The binder covered a patch of its target, a dehydratase from Alphaproteobacteria, formed by two stretches of chain. One ran through a short helix and a loop into a strand near the N-terminus, and the other was a strand much later in the sequence. Both mixed hydrophobic and charged side chains.

Target sequence: MAGLWFEEFVVGQRFAHEVRRTVTDMDNMLFSSLTYNPAALHIDHAYAATTEFGRPLMNSIFTLGLVIGLSVQDTTFGTTVANLGMTDTTFPKPVFAGDTIRAETIVKELRASKSRAGQGIVTFEHVGLNQRDEIVCRTTRAALMMAKPA

Starting binder, a nanobody: QVQLQESGGGLVQAGGSLRLSCTVSGRTLGGSPLGWFRQAAGKGREFVAAMKWSGSRTYHTDSVKGRFTISKDSAKNTMYLQMNSLKPEDTAVYYCAHQYLSDDDDDGKYKLNWGQGTQVTVSS

Modelled complex:
Amino acid sequence: MAGLWFEEFVVGQRFAHEVRRTVTDMDNMLFSSLTYNPAALHIDHAYAATTEFGRPLMNSIFTLGLVIGLSVQDTTFGTTVANLGMTDTTFPKPVFAGDTIRAETIVKELRASKSRAGQGIVTFEHVGLNQRDEIVCRTTRAALMMAKPA
Amino acid sequence: QVQLQESGGGLVQAGGSLRLSCTVSGRTLGGSPLGWFRQAAGKGREFVAAMKWSGSRTYHTDSVKGRFTISKDSAKNTMYLQMNSLKPEDTAVYYCAHQYLSDDDDDGKYKLNWGQGTQVTVSS
Repeated sequence: MAGLWFEEFVVGQRFAHEVRRTVTDMDNMLFSSLTYNPAALHIDHAYAATTEFGRPLMNSIFTLGLVIGLSVQDTTFGTTVANLGMTDTTFPKPVFAGDTIRAETIVKELRASKSRAGQGIVTFEHVGLNQRDEIVCRTTRAALMMAKPA
Repeated sequence: QVQLQESGGGLVQAGGSLRLSCTVSGRTLGGSPLGWFRQAAGKGREFVAAMKWSGSRTYHTDSVKGRFTISKDSAKNTMYLQMNSLKPEDTAVYYCAHQYLSDDDDDGKYKLNWGQGTQVTVSS
């Protein structure tokens, strides 16, 4: 498992990332606190019990970060210049503590940098799935990727 | 532009093997990647495997790892896909593809050039 240099990506390349991770109430409490999100839906279990879900909903930004993180070992580990942005981010299904998340990635586009010899922008589509193979997160992410060292 | 012609498709029983060929002609390939995609009836094209023409590093989609092997013969300008332990789910039109930097687009976008495809049918 190692990141790819820009020149090693192929348009349409698909990854089914091996690492999976179960999410917990601690993740929800810790992440929401670290990011100063006081929404009772995530951190107040008494309130969450009164909602249509009946339990705390996982912070969607945590889920997004996890899905991208699960892709790192196969794609960008040690080979990223910078994350450039995300678009078209959706959360089709809720995530709760006890769910196990995996990720898949498709290389949607490659664009060579004119000013950074051998570098370029890789456009990824990341999909997070739960243990029932339901999509819980989808995002499009652009990253500036390094050239292979000489 | 390079031109791509697939061959070697056909009908085979489950558990059988086929070798697809992609003959490359036209101007020099350089180090550009070549690959195989497949399209089952009613579905989009899906990545199968790829390699750089000027290297040995190869990539395979998970569903074919251990069963399919991409390779090349530079003297014959031919890329191969050896398909072993074939399953009915492997039934598809298989396309050879070449990744190139478009002349029509100054923003540096890579595109795929496609062959005409070859049918692989795996009977149960």

None of these binders was made or assayed, so all structures and binding effects were computed. Residues were numbered sequentially along each chain, not by an antibody scheme. Each mutant was built on, and compared with, the best design up to that point, called the baseline.

## Mutant 1

Taken together, Asp107→Ile + Tyr110→Phe appeared to disfavor predicted binding strongly. In the binder's CDR3 loop, Asp107 had only grazed the target, while Tyr110 had packed against target Phe6, Leu110 and Ala112 and shared a backbone hydrogen bond with Leu110. The mutant had no reliable pose, so the loss of the charge could not be separated from the loss of the hydroxyl.

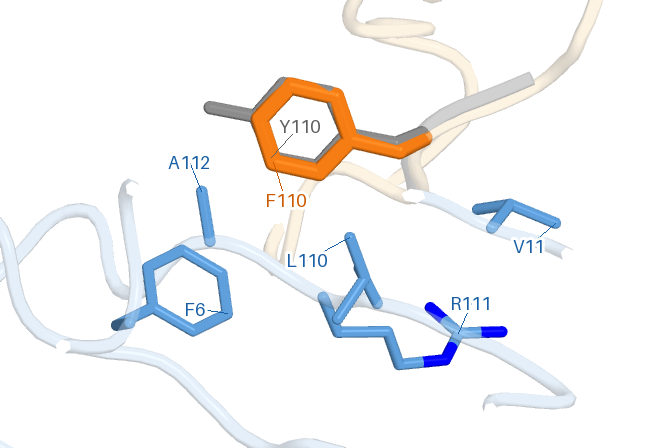
Tyr110→Phe near target Phe6, Leu110 and Ala112, with the old side chain gray, the new one orange and target residues blue. Only one of the repeated predictions is pictured each time, with dashes for its possible hydrogen bonds; a bond that most other predictions lack is treated as absent in the text.

## Mutant 2

Our model estimated that Ala50→Pro + Tyr59→Glu diminished binding. In CDR2, Ala50 had brushed target Val10, and Tyr59 had rested on target Leu4. The mutant could not be placed with confidence. Proline may have distorted the backbone, or glutamate may have been a poor neighbor for leucine.

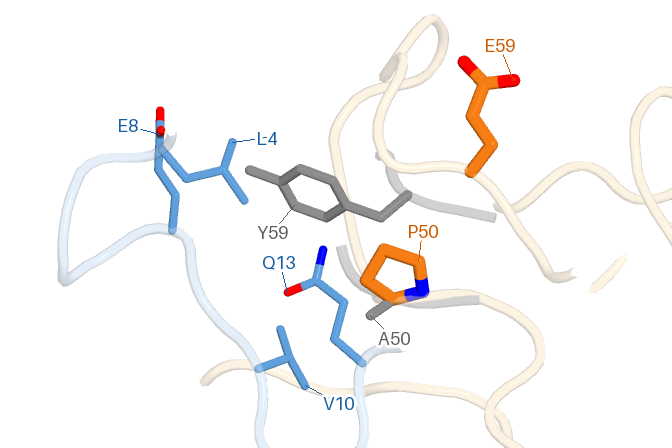
Ala50→Pro + Tyr59→Glu laid onto the earlier pose, near target Leu4, Glu8, Val10 and Gln13.

## Mutant 3

Next to the baseline, the Tyr59→Phe + Leu112→Phe mutant was predicted to bind worse. Tyr59 had contacted target Leu4, and Leu112 in CDR3 had contacted target Val11. One change removed a hydroxyl and the other added bulk, but with the pose uncertain, neither could be singled out.

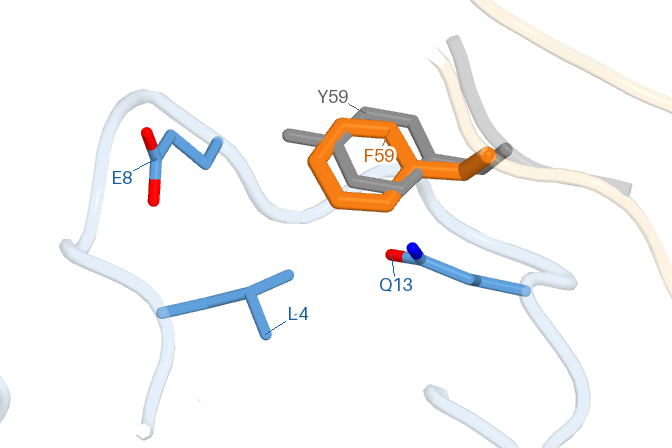
Tyr59→Phe beside target Leu4, Glu8 and Gln13.

## Mutant 4

Owing to Lys52→Leu + Lys109→Arg, the modelled complex strengthened, and this mutant became the baseline. In CDR2, Lys52 had formed a salt bridge with target Glu7, whereas leucine packed against both Glu7 and Glu8. The carbon stems of glutamates can accommodate such a hydrophobic neighbor. In CDR3, Arg109 kept the salt bridge to target Glu109 despite lying near the like-charged target Arg111, which binder Asp107 now packed against. Either change could have supplied the gain.

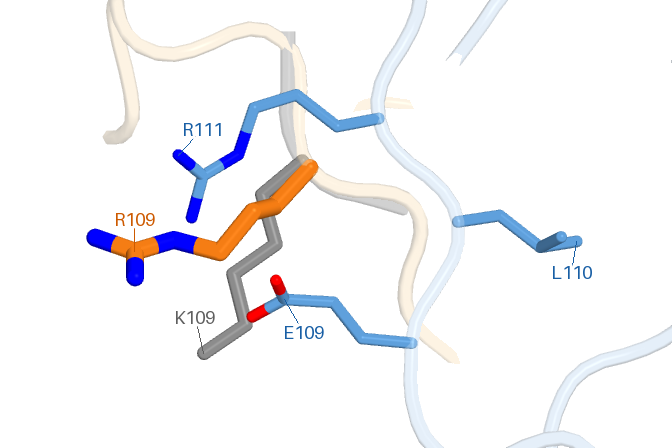
Lys109→Arg beside target Glu109, Leu110 and Arg111.

## Mutant 5

Taken on its own, Asp106→Ser appeared to be binding-neutral in the prediction and was not kept. This CDR3 residue made a backbone hydrogen bond to target Lys114 both before and after, which suggested that its side chain mattered little. Binder Asp107 gained a backbone hydrogen bond to target Arg111, without evident benefit.

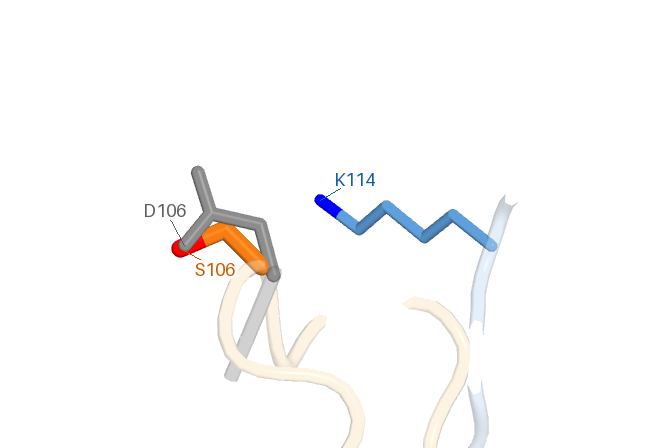
Asp106→Ser beside target Lys114.

## Mutant 6

Our model estimated that Tyr59→Glu + Leu112→Val greatly diminished binding. In this baseline, Tyr59 had only skimmed target Gln13, while Leu112 still lay against target Val11. No trustworthy pose emerged. Valine may have been too short, or the added negative charge unwelcome near the target's acidic helix.

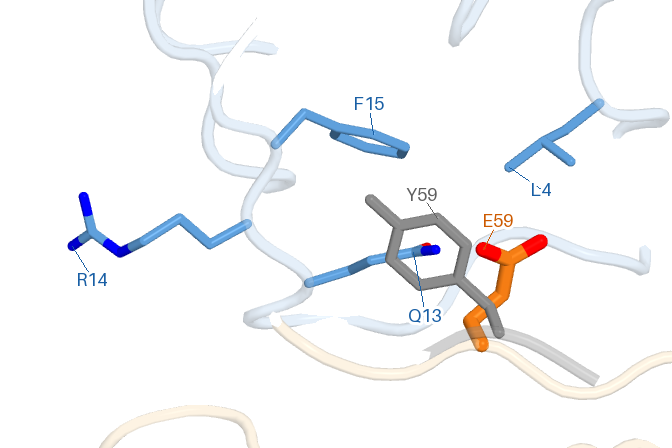
Tyr59→Glu near target Leu4, Gln13, Arg14 and Phe15.

## Mutant 7

Next to the baseline, the Leu52→Lys + Asp103→Ala mutant was expected to bind worse. Leucine's packing on target Glu7 and Glu8 gave way to a glancing contact with Glu7, and the original salt bridge did not return. Position 103, in CDR3, had no lasting target contact in either form. The lost packing was the likelier cause, though it was not isolated.

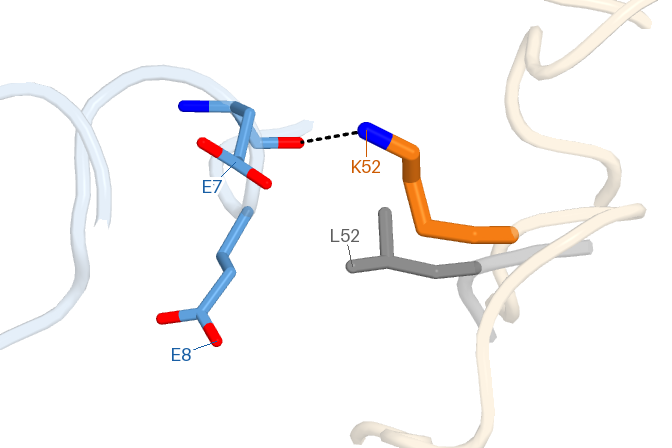
Leu52→Lys beside target Glu7 and Glu8.

## Mutant 8

Owing to Gly31→Ser + Asp106→Ser, the predicted complex grew stronger, and both changes entered the baseline. Position 106 kept its backbone hydrogen bond to target Lys114, and position 31, in CDR1, made no steady contact before or after. Since Asp106→Ser alone had been neutral, the gain presumably came from Ser31 or the combination. The contacts did not explain it, although replacing glycine can restrain a loop.

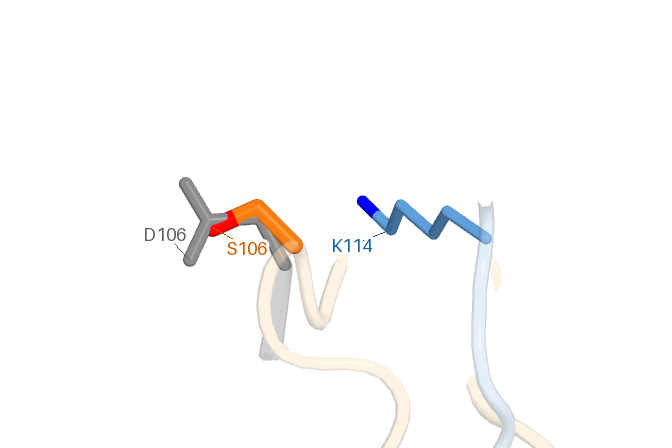
Asp106→Ser with target Lys114 alongside.

## Mutant 9

Taken on its own, Gln99→Met appeared to disfavor binding in the model. Gln99, in CDR3, had hydrogen-bonded to the backbone of target Phe9 and Val11 and packed on Val10. Methionine packed on target Val10, Val11 and Leu110 but lost those bonds. Extra hydrophobic contact apparently could not compensate for depriving backbone groups of their polar partner.

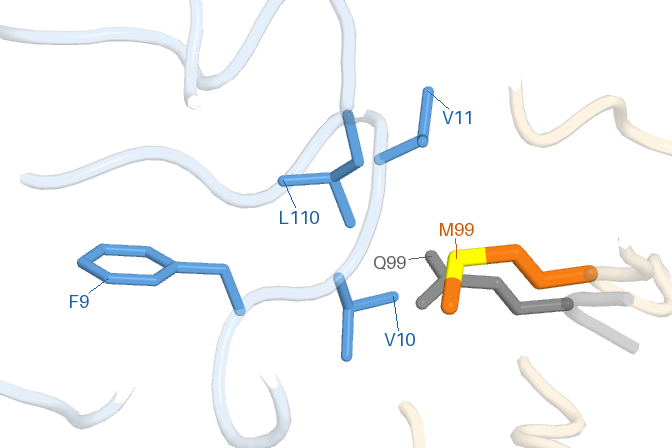
Gln99→Met among target Phe9, Val10, Val11 and Leu110.

## Mutant 10

Our model estimated that Arg57→Pro + Arg109→His reduced binding. Arg57, in CDR2, had packed on target Leu4 and Glu8 and formed a salt bridge with Glu8. Proline kept only the Glu8 packing. His109 lay against target Arg111 instead of pairing with target Glu109, and binder Tyr59 lost contact with target Gln13. Losing both salt bridges plausibly explained the decline, though each one's share was unknown.

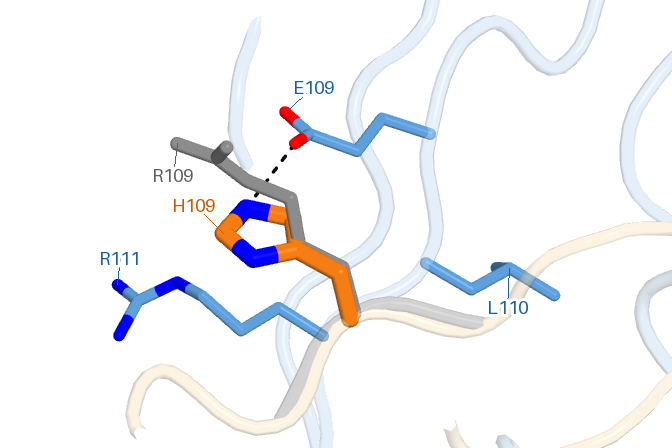
Arg109→His beside target Glu109, Leu110 and Arg111.

## Mutant 11

Compared with the baseline, the Pro33→Ser + Leu52→Phe mutant was predicted to bind less well. Pro33, in CDR1, had packed on target Val10, while serine merely brushed Val10 and Glu7. Phe52 reached both target Glu7 and Glu8, where leucine in this baseline touched only Glu8. Weaker coverage of Val10 may have outweighed that addition, or the ring itself may have fitted poorly.

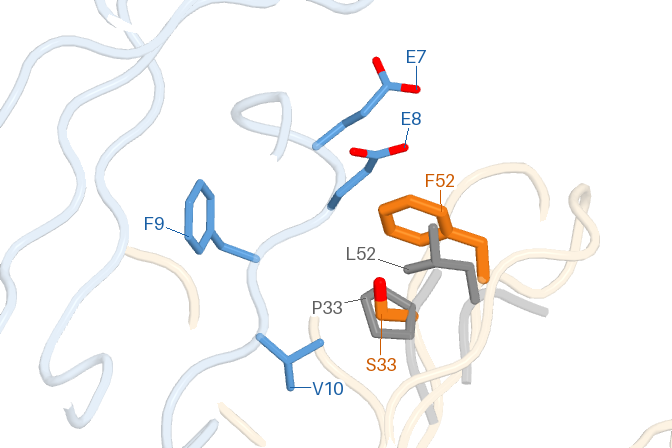
Pro33→Ser + Leu52→Phe near target Glu7, Glu8, Phe9 and Val10.

## Mutant 12

Owing to Leu52→Lys + Arg109→Glu, the modelled complex weakened sharply. Lys52 regained its salt bridge with target Glu7 but gave up leucine's packing on Glu8. The binder's new Glu109 paired with target Arg111, yet sat close to the target's own Glu109, turning an attraction into a repulsion. The new salt bridges apparently did not offset these costs.

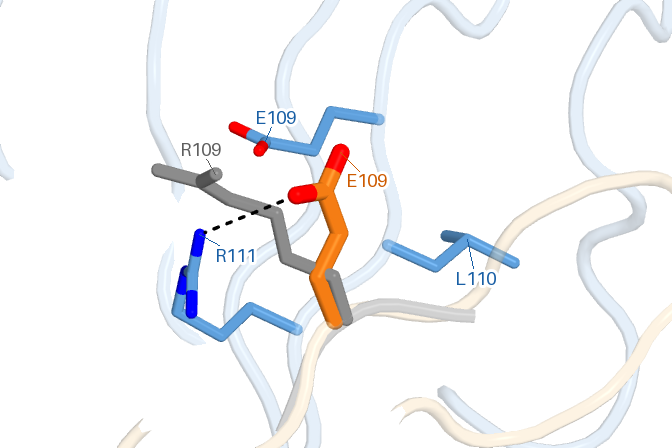
Arg109→Glu facing target Glu109, Leu110 and Arg111.

## Mutant 13

By itself, Arg109→Gln appeared to disfavor predicted binding. Glutamine hydrogen-bonded to target Glu109 and packed against it and Arg111, but the salt bridge was gone. Binder Tyr59 also slipped off target Gln13. This single change suggested that position 109 needed a positive charge, for which a neutral hydrogen bond was no substitute.

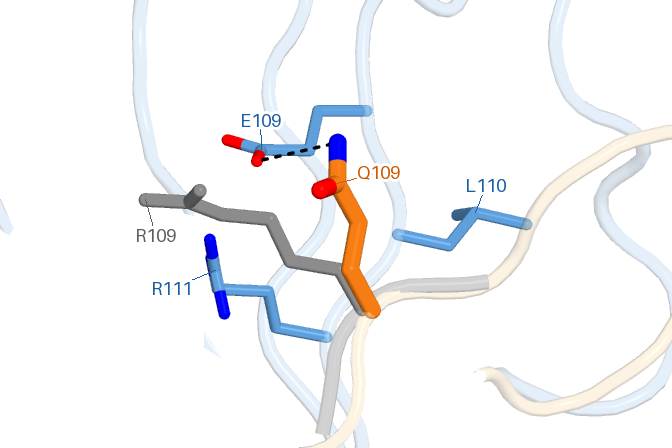
Arg109→Gln beside target Glu109, Leu110 and Arg111.

## Mutant 14

Our model estimated that Tyr59→Phe + Arg109→Gly diminished binding severely. In this baseline, Tyr59 had packed on target Leu4, Val10 and Gln13 and hydrogen-bonded to the backbone of Glu8. Phenylalanine, lacking the hydroxyl, retained only Leu4. Glycine lost the salt bridge to target Glu109 and scarcely reached target Leu110 and Arg111. Both changes probably contributed.

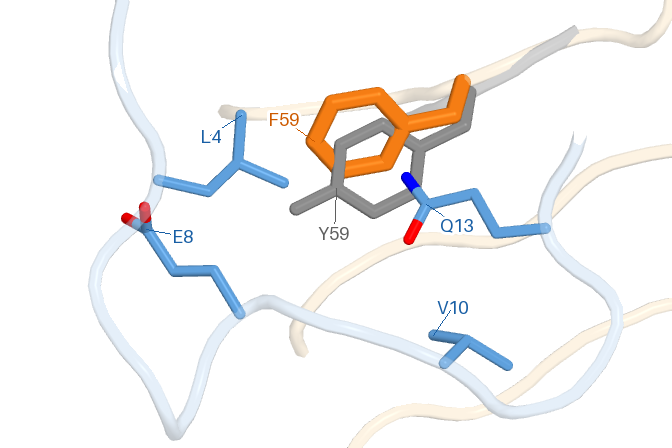
Tyr59→Phe among target Leu4, Glu8, Val10 and Gln13.

## Mutant 15

Next to the baseline, the Leu34→Val mutant was predicted to bind better, and it was carried forward. Neither side chain at this CDR1 position made steady contact with the target, so the interface offered no explanation. Valine may have acted within the nanobody, perhaps by settling the neighboring Pro33.

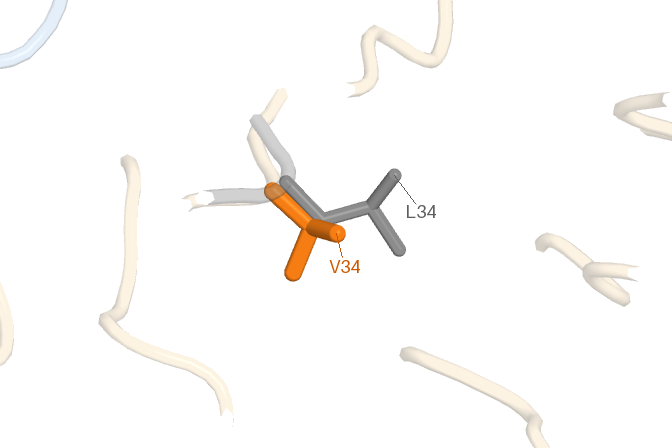
Leu34→Val, with no target residue close enough to be drawn.

## Mutant 16

Owing to Ser56→Glu + Tyr59→Val, the computed complex weakened greatly. Position 56, in CDR2, stayed clear of the target. Val59 kept only target Gln13, losing Leu4, Val10 and the bond to the Glu8 backbone. Binder Phe47, Ala50 and Leu52 lost their packing on target Arg14, Val10 and Glu8, respectively, although binder Phe47 and Gln99 gained contact with Val10. Removing the tyrosine probably disturbed the whole patch, but an effect of the added charge could not be excluded.

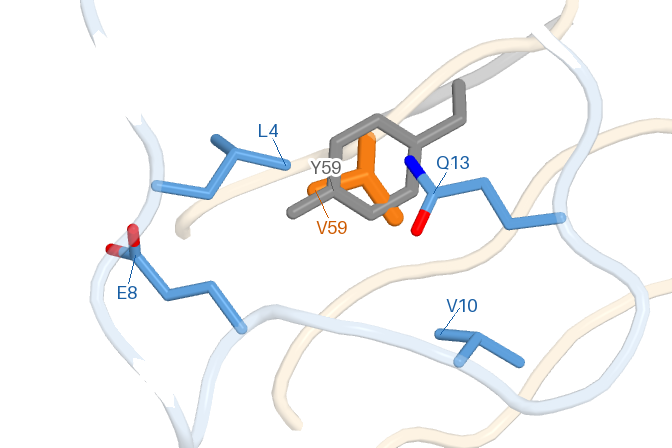
Tyr59→Val among target Leu4, Glu8, Val10 and Gln13.

## What the predictions favored

The best design was mutant 15, which carried Gly31→Ser + Leu34→Val + Lys52→Leu + Asp106→Ser + Lys109→Arg. It had a confidently modelled interface and was predicted to bind far better than the starting nanobody.

Its sequence: QVQLQESGGGLVQAGGSLRLSCTVSGRTLGSSPVGWFRQAAGKGREFVAAMLWSGSRTYHTDSVKGRFTISKDSAKNTMYLQMNSLKPEDTAVYYCAHQYLSDDDSDGRYKLNWGQGTQVTVSS

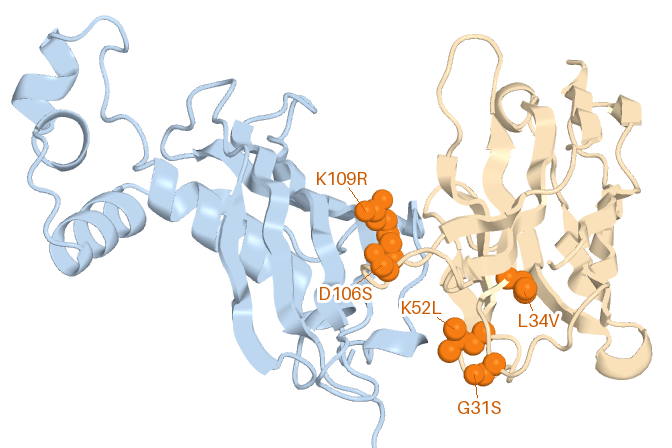
The whole final complex, with the target pale blue, the binder pale orange and side chains that differ from the start as orange spheres.

On the N-terminal patch, the predictions favored a polar amide at binder position 99 to satisfy the backbone of target Phe9 and Val11. They also favored tyrosine at 59, with its ring for packing and its hydroxyl for the target Glu8 backbone, although this position was only changed in pairs. Paired changes likewise supported binder Leu52 and Arg57 against target Glu8, Pro33 against Val10, and Leu112 against Val11. The framework residues Phe37, Phe47 and Asp62 covered the target strand from Gly12 to Ala16 but were never varied.

On the later strand, the predictions favored a positive side chain at binder position 109, facing target Glu109. Binder Asp107 paired with target Arg111, while Gly108 and Tyr110 held the strand through backbone hydrogen bonds and the Tyr110 ring packed on target Phe6, Leu110 and Ala112. Position 106 accepted aspartate or serine, and Ser31 and Val34 were favored without steady target contact.

The changes to avoid, by these predictions, were trading the hydrogen bonds of Gln99 for hydrophobic packing, neutralizing or reversing the charge at 109 and, less certainly, replacing Tyr59 or restoring lysine at 52.